Nanobody design against a DUF4258 domain-containing protein

The target is a DUF4258 domain-containing protein from Desulfurococcaceae.

Target sequence: MKIRYTLHALERIHQRGIAKELVEECIRNPDRDEKLEYAHRCIKKLNDMVLIVIYRKDNDSIMILTAFKSTKSINIYRIAAFTY

Starting nanobody, numbered sequentially along the chain: QVQLVESGGGSVQAGGSLRLSCAASGSTSSIKDKAWFRQAPGKGREGVAVIGRRARYADAVKGRFTISQDNAKNTLYLQMNSLKPEDTAMYYCAALPYLVDAGTFPDENPWDYWGQGTQVTVSS

The predicted pose of the binder on its target:
Amino acid sequence: MKIRYTLHALERIHQRGIAKELVEECIRNPDRDEKLEYAHRCIKKLNDMVLIVIYRKDNDSIMILTAFKSTKSINIYRIAAFTY
Amino acid sequence: QVQLVESGGGSVQAGGSLRLSCAASGSTSSIKDKAWFRQAPGKGREGVAVIGRRARYADAVKGRFTISQDNAKNTLYLQMNSLKPEDTAMYYCAALPYLVDAGTFPDENPWDYWGQGTQVTVSS
Repeated sequence: MKIRYTLHALERIHQRGIAKELVEECIRNPDRDEKLEYAHRCIKKLNDMVLIVIYRKDNDSIMILTAFKSTKSINIYRIAAFTY
Repeated sequence: QVQLVESGGGSVQAGGSLRLSCAASGSTSSIKDKAWFRQAPGKGREGVAVIGRRARYADAVKGRFTISQDNAKNTLYLQMNSLKPEDTAMYYCAALPYLVDAGTFPDENPWDYWGQGTQVTVSS
């Protein structure tokens, strides 16, 4: 499976000090992976925070849209897609 | 390169209404996802409402608050009805340059552009 990055994602992981290797580890071995309305959300627990990766699937490849770290609980993320 | 300025805050009694505005200027054509956040004293900043392709709301405000926008005026709105003392907070407008869906809501960390905030105080 090929992993690609948008220009936005490259800028954000650089600005946020997130290594591509860590993003790709989240993709390979997530603690939580959820389908949203137009994207997927991958979450990996780190020691005192979580890494969140937003991505899209395109046939045989994955396109990383953005990634960020957060100290918030993994439970605050809800699939907010459909009913409103 | 994008500036956000909130207005419309103030003091109101419980049960009252306020409408917040967020005027965007600069390279506004690049803005896609827009949201309102709030922060009460001693608490973290929390997502209130987001509008991208659809509007979504925090559970605490569903049915009372409405997010909307006027693209011709580059303005985002938050209509707040049936206000309660627990709605007292500094309210912030936020924006992202790309449509990432609600995948980042309600987390404040990924949002790129922020206003300076407008205070809402609801007395009992």

All structures and effects on binding described here are computer predictions, not measurements.

1. Q: What do Y to F at position 98, G to S at position 103 and P to M at position 110 do in the binder's CDR3? A: Predicted binding is improved, and this design becomes the current lead. The start has no reliable placement on the target, but now F98 rests against target L65 and T66, and M110 against target I54 and F68. S103 has no steady partner. Covering these largely nonpolar residues plausibly helps, though no single replacement can take the credit.

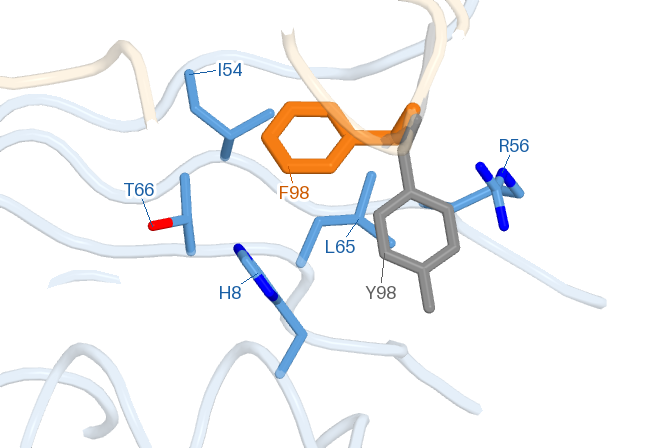
Y to F at position 98, with the old side chain gray, the new one orange and target H8, I54, L65 and T66 blue. Throughout, dashed lines are the polar contacts of just the one model drawn; a bond that most other predictions lack is treated as absent in the text.

2. Q: What about P to N at position 97, A to L at position 102 and D to T at position 112? A: The variant ranks lower. In the current lead, P97 touches target H8, A102 touches target L36, and D112 hydrogen-bonds to target H8 and forms salt bridges with target R12 and R16. The variant cannot be placed reliably, and the lost negative charge is one possible cause.

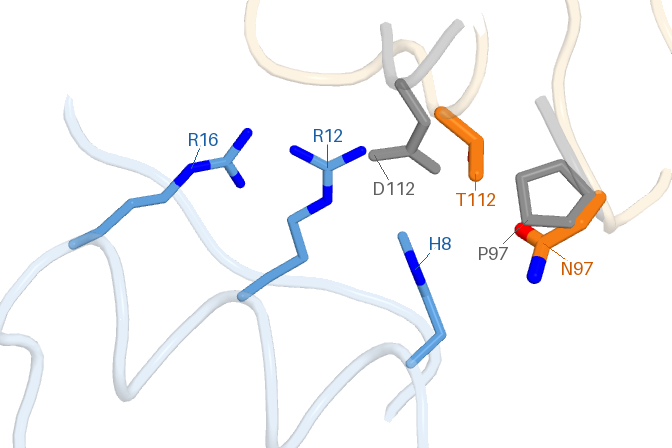
D to T at position 112 and P to N at position 97, with target H8, R12 and R16.

3. Q: How does D to T at position 107 fare? A: Predicted binding is reduced. Binder D107 lies against target F68 and K72 and hydrogen-bonds to target S70, whereas the variant's position is uncertain. Threonine is branched and uncharged, which may suit this spot beside a lysine less well.

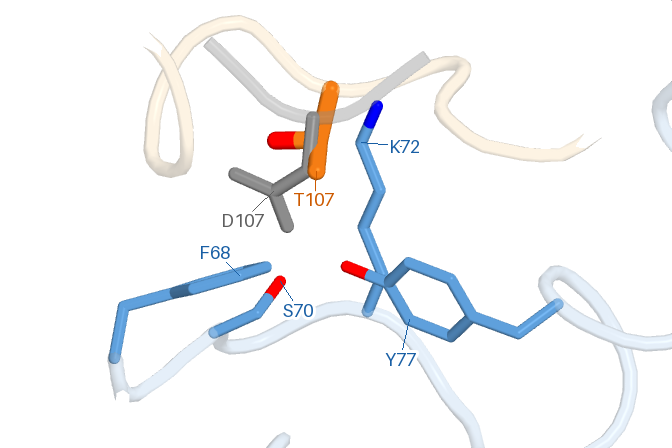
D to T at position 107, with target F68, S70, K72 and Y77.

4. Q: What follows from D to S at position 33 in CDR1 and R to Y at position 56 in CDR2? A: The design ranks far higher and becomes the current lead. Binder R56 only grazes target E37, while Y56 hydrogen-bonds to it. Position 33 has no steady contact either way. The binder shifts, so that its D101 meets target L36 and hydrogen-bonds to the backbone of target E37 and Y38, while its R53, F105 and N109 lose contacts. The gain may come from this new seating, to which either replacement could contribute.

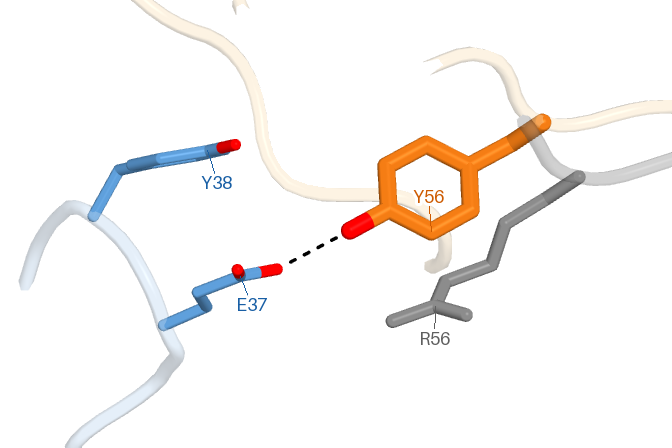
R to Y at position 56, with target E37 and Y38.

5. Q: What is the effect of E to D at position 108 in CDR3? A: Predicted binding is improved, making this the current lead. Both acids form a salt bridge with target K72. With the shorter one, binder N109 regains contact with target F68 and gives up a hydrogen bond to the backbone of target K69. Aspartate may let the loop fit better while keeping the charge pair.

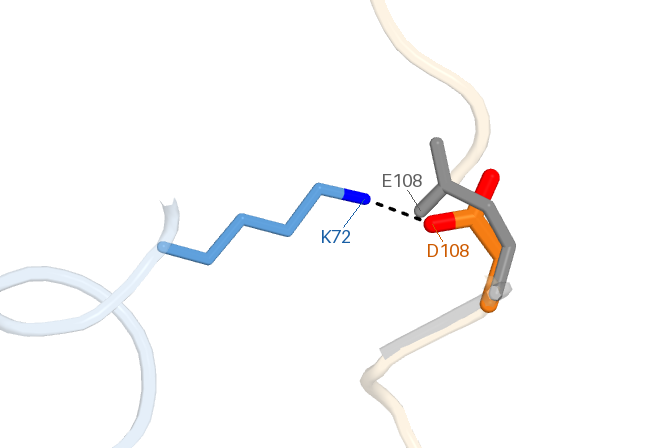
E to D at position 108, with target K72.

6. Q: How do P to N at position 97, D to I at position 101 and N to W at position 109 fare together? A: They rank far lower, and no dependable complex emerges. In the current lead, P97 touches target H8, N109 contacts target R16 and F68, and D101 hydrogen-bonds to the backbone of target E37, Y38 and A39. An isoleucine side chain cannot hydrogen-bond and tryptophan may crowd its site, but their effects are not separated.

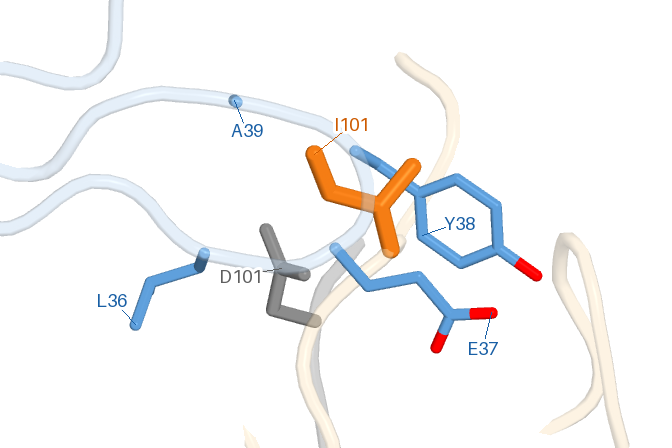
D to I at position 101, with target L36, E37, Y38 and A39.

7. Q: What does D to L at position 112 do? A: Predicted binding is greatly reduced. Binder D112 pairs with R12 and R16 on a target helix, and the leucine variant finds no convincing placement. Leucine has a similar shape but no charge, which suggests that the salt bridges matter.

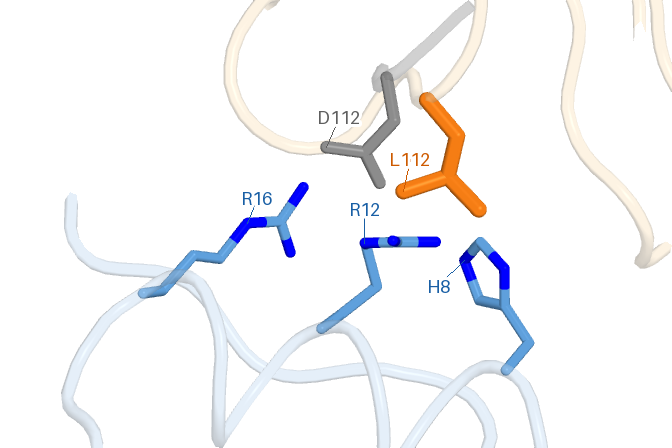
D to L at position 112, with target H8, R12 and R16.

8. Q: And P to A at position 106? A: It ranks far lower. The proline only brushes target I76, and the alanine only brushes target K72, so direct contacts explain little. Binder D101 loses its bond to the backbone of target A39, hinting that proline's rigidity helps shape CDR3.

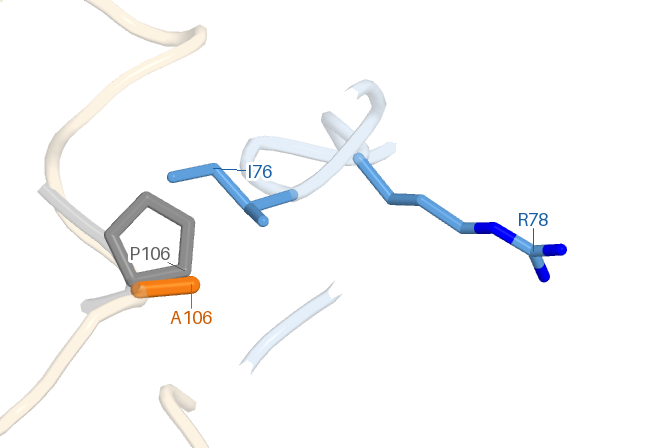
P to A at position 106, with target I76 and R78.

9. Q: What comes of R to Y at position 54, N to D at position 109 and D to Q at position 112? A: Predicted binding is sharply reduced, with no trustworthy arrangement of the pair. The replacements remove the charges that link binder R54 to target E37 and binder D112 to target R12 and R16. They also put an acid where binder N109 meets the nonpolar ring of target F68. Any of these could contribute.

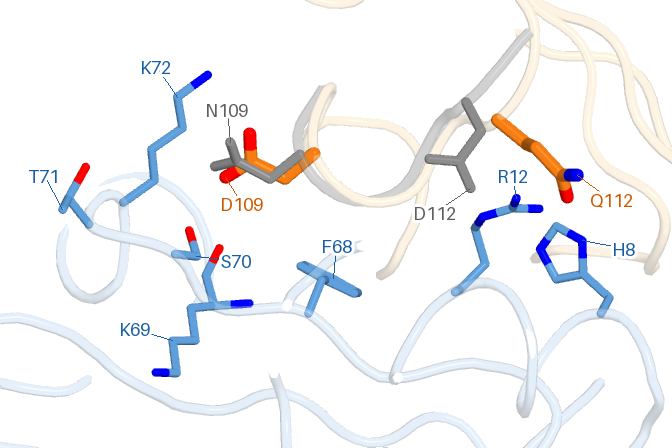
N to D at position 109 and D to Q at position 112, with target H8, R12, F68 and K72.

10. Q: What happens with S to G at position 103 and M to P at position 110, both starting residues? A: The design ranks far lower. In the current lead, S103 hydrogen-bonds to target R41 through both backbone and side chain, and glycine keeps only the backbone bond. Binder P110 still touches target F68 but lacks methionine's backbone bond to target R16. Both losses may count.

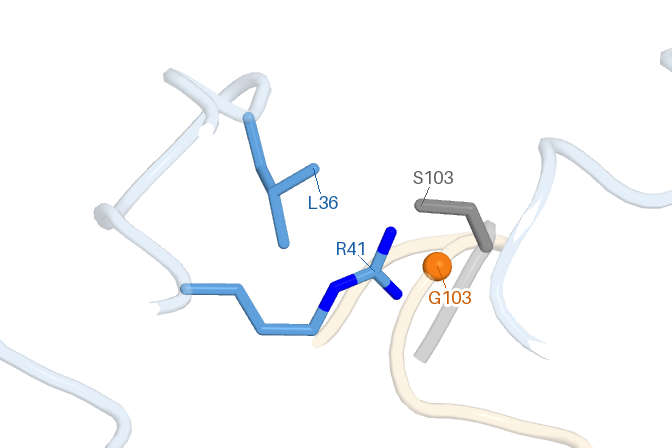
S to G at position 103, with target L36 and R41.

11. Q: How about R to S at position 54, Y to H at position 56 and D to Y at position 101? A: Predicted binding is much reduced, and the binder's placement becomes uncertain. All three original residues contact target E37, so changing them together probably undoes the hold on that target loop.

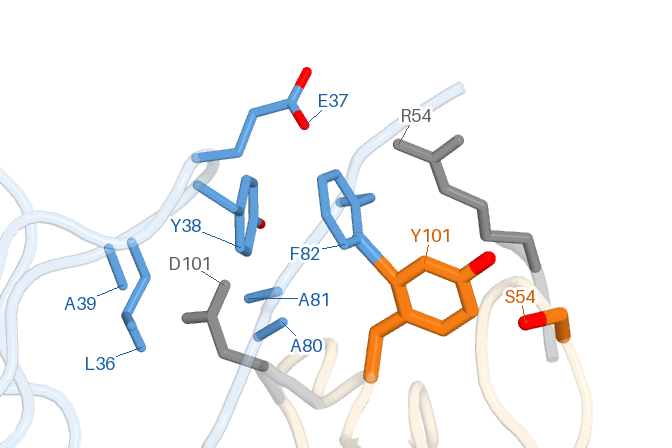
D to Y at position 101 and R to S at position 54, with target L36, E37, Y38 and A39.

12. Q: Where does W to F at position 111 rank? A: Far lower. Either ring only skims target R16, yet binder D101 loses its bonds to the backbone of target Y38 and A39. The larger tryptophan may support the conformation of CDR3 from within the binder.

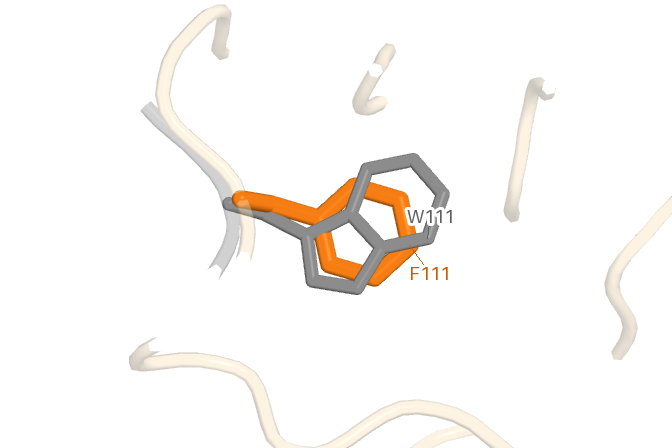
W to F at position 111, with no target residue near enough to draw.

13. Q: What results from R to H at position 54, V to Y at position 100 and N to I at position 109? A: Predicted binding is greatly reduced. Binder H54 trades the salt bridge with target E37 for a hydrogen bond to target Y38. Binder Y100 reaches target L36, I54 and R41, where valine only grazes target Y38, and I109 keeps asparagine's contacts. Binder D101, however, loses contacts with target L36 and E37. The new contacts apparently do not make up for those lost.

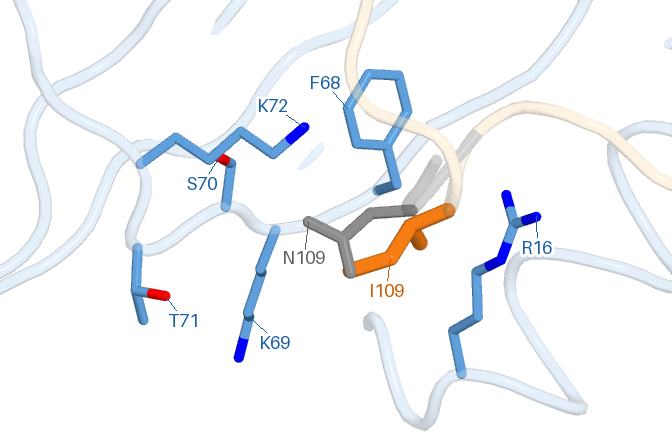
N to I at position 109, with target R16, F68, K69 and S70.

14. Q: What do Y to R at position 56, S to G at position 103 and M to P at position 110 do? A: These returns to starting residues rank far lower. The current lead hydrogen-bonds from these positions to target E37, R41 and R16, respectively. Unlike the variant in step 10, this one has no reliable placement, suggesting that binder Y56 helps seat the nanobody.

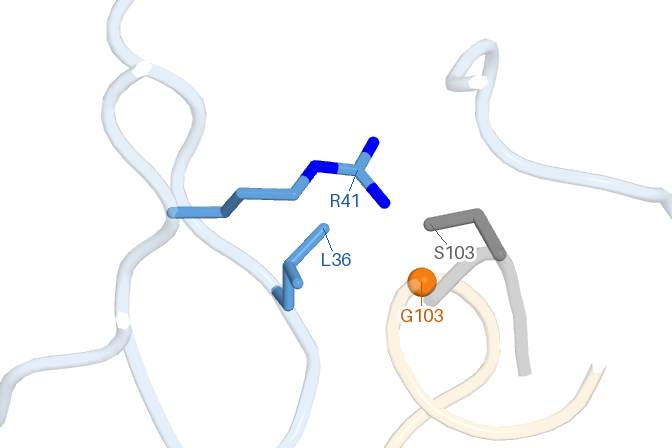
S to G at position 103, with target L36 and R41.

15. Q: How does M to V at position 110 fare? A: Predicted binding is reduced. Valine still meets target F68 but, like proline, loses the backbone bond to target R16. Binder D107 and N109 gain hydrogen bonds to target S73 and S70, while binder D101 loses contact with target E37. Flexible, unbranched methionine may position the loop better.

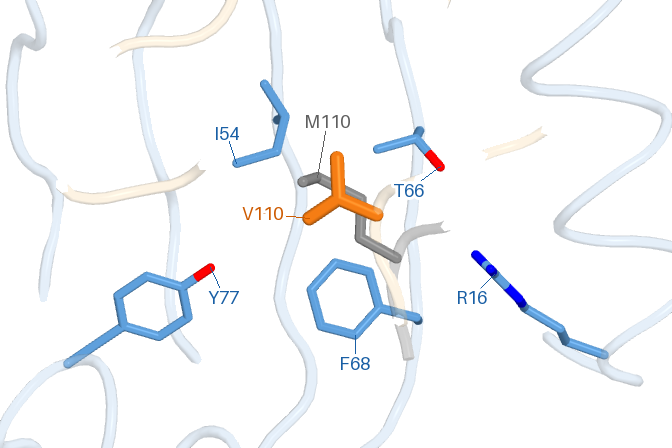
M to V at position 110, with target R16, I54, T66 and F68.

16. Q: What about W to I at position 111? A: The variant ranks far lower and cannot be placed with confidence. Tryptophan's marginal contact with target R16 does not explain this. Together with step 12, it points to a structural role that neither smaller hydrophobic side chain fills.

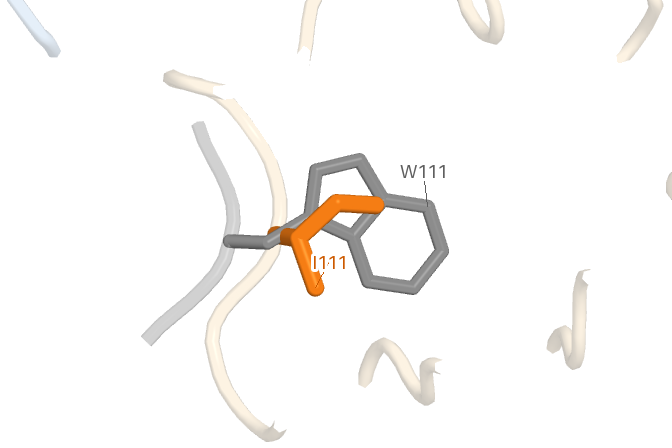
W to I at position 111, with no target residue near enough to draw.

17. Q: What does D to Q at position 112 do alone? A: Predicted binding is sharply reduced, and the complex is no longer well defined. Glutamine can hydrogen-bond but cannot replace the salt bridges to target R12 and R16. Polarity without charge seems insufficient here.

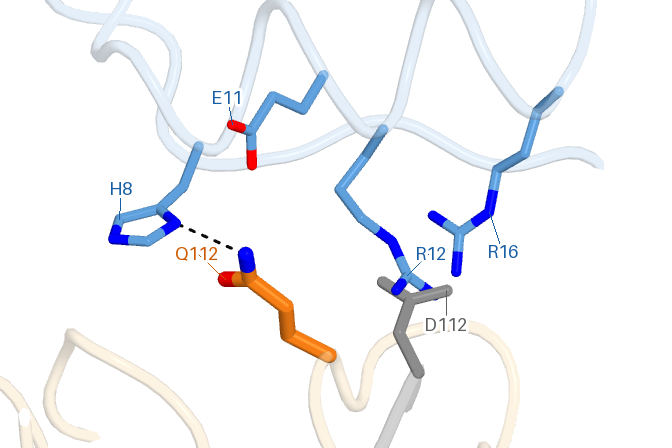
D to Q at position 112, with target H8, E11, R12 and R16.

18. Q: What follows from F to S at position 98 and P to F at position 106? A: The pair ranks far lower. Binder S98 loses the ring's contacts with target L65 and T66, while F106, like proline, hardly reaches target I76. Binder D101 also loses its bonds to target Y38 and A39. Lost packing may matter, but step 8 shows that replacing the proline alone can be costly.

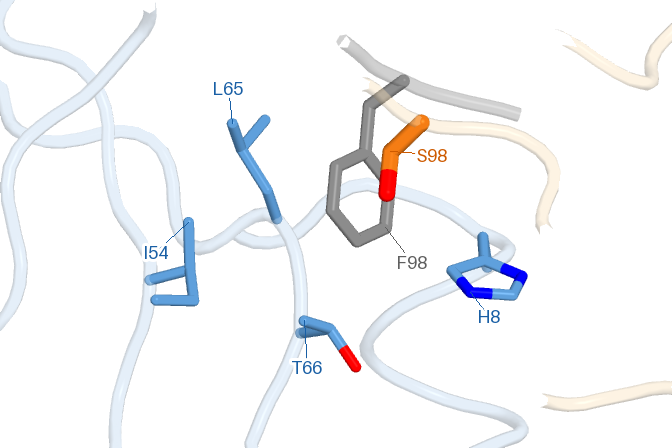
F to S at position 98, with target H8, I54, L65 and T66.

19. Q: What is the effect of S to A at position 103? A: Predicted binding is greatly reduced. Alanine keeps the backbone bond to target R41 and touches target L36, but lacks the hydroxyl that also bonds to that arginine. Binder T104 and D107 lose hydrogen bonds to target R41 and Y77, so the hydroxyl may organize a wider network.

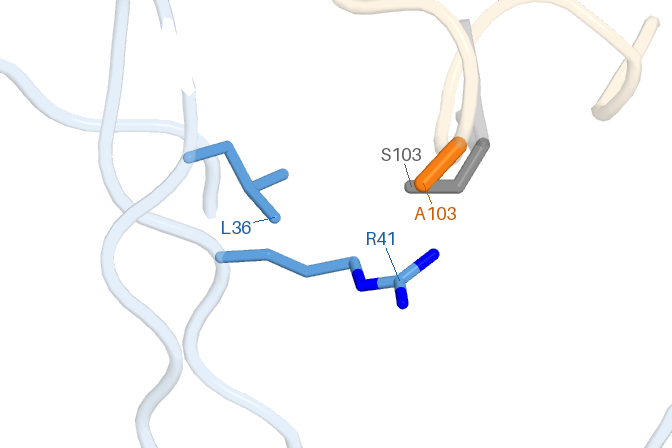
S to A at position 103, with target L36 and R41.

The best design overall is the lead from step 5, which carries S33, Y56, F98, S103, D108 and M110 and ranks far higher than the start.

Its sequence: QVQLVESGGGSVQAGGSLRLSCAASGSTSSIKSKAWFRQAPGKGREGVAVIGRRAYYADAVKGRFTISQDNAKNTLYLQMNSLKPEDTAMYYCAALPFLVDASTFPDDNMWDYWGQGTQVTVSS

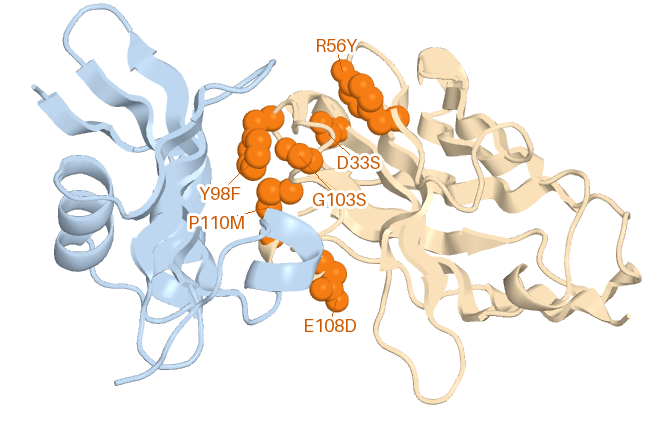
The whole final complex, with the target pale blue, the binder pale orange and side chains that differ from the start as orange spheres.

The predictions favor a binder whose CDR3 meets the target's basic residues with short acids: D112 for target R12 and R16, and D108 for target K72. Binder D107 adds hydrogen bonds to target S70 and Y77. Nonpolar F98 and M110 suit the strand surface at target L65, T66 and F68. The target loop from E37 to A39 is held by binder D101, with R54 and Y56 from CDR2, and target R41 favors a small hydroxyl side chain at binder position 103.

The predictions disfavor neutralizing binder D112, removing the S103 hydroxyl, or adding contacts at the expense of those made by D101. They also favor keeping binder P106 and W111, which scarcely touch the target but appear to hold CDR3 in shape.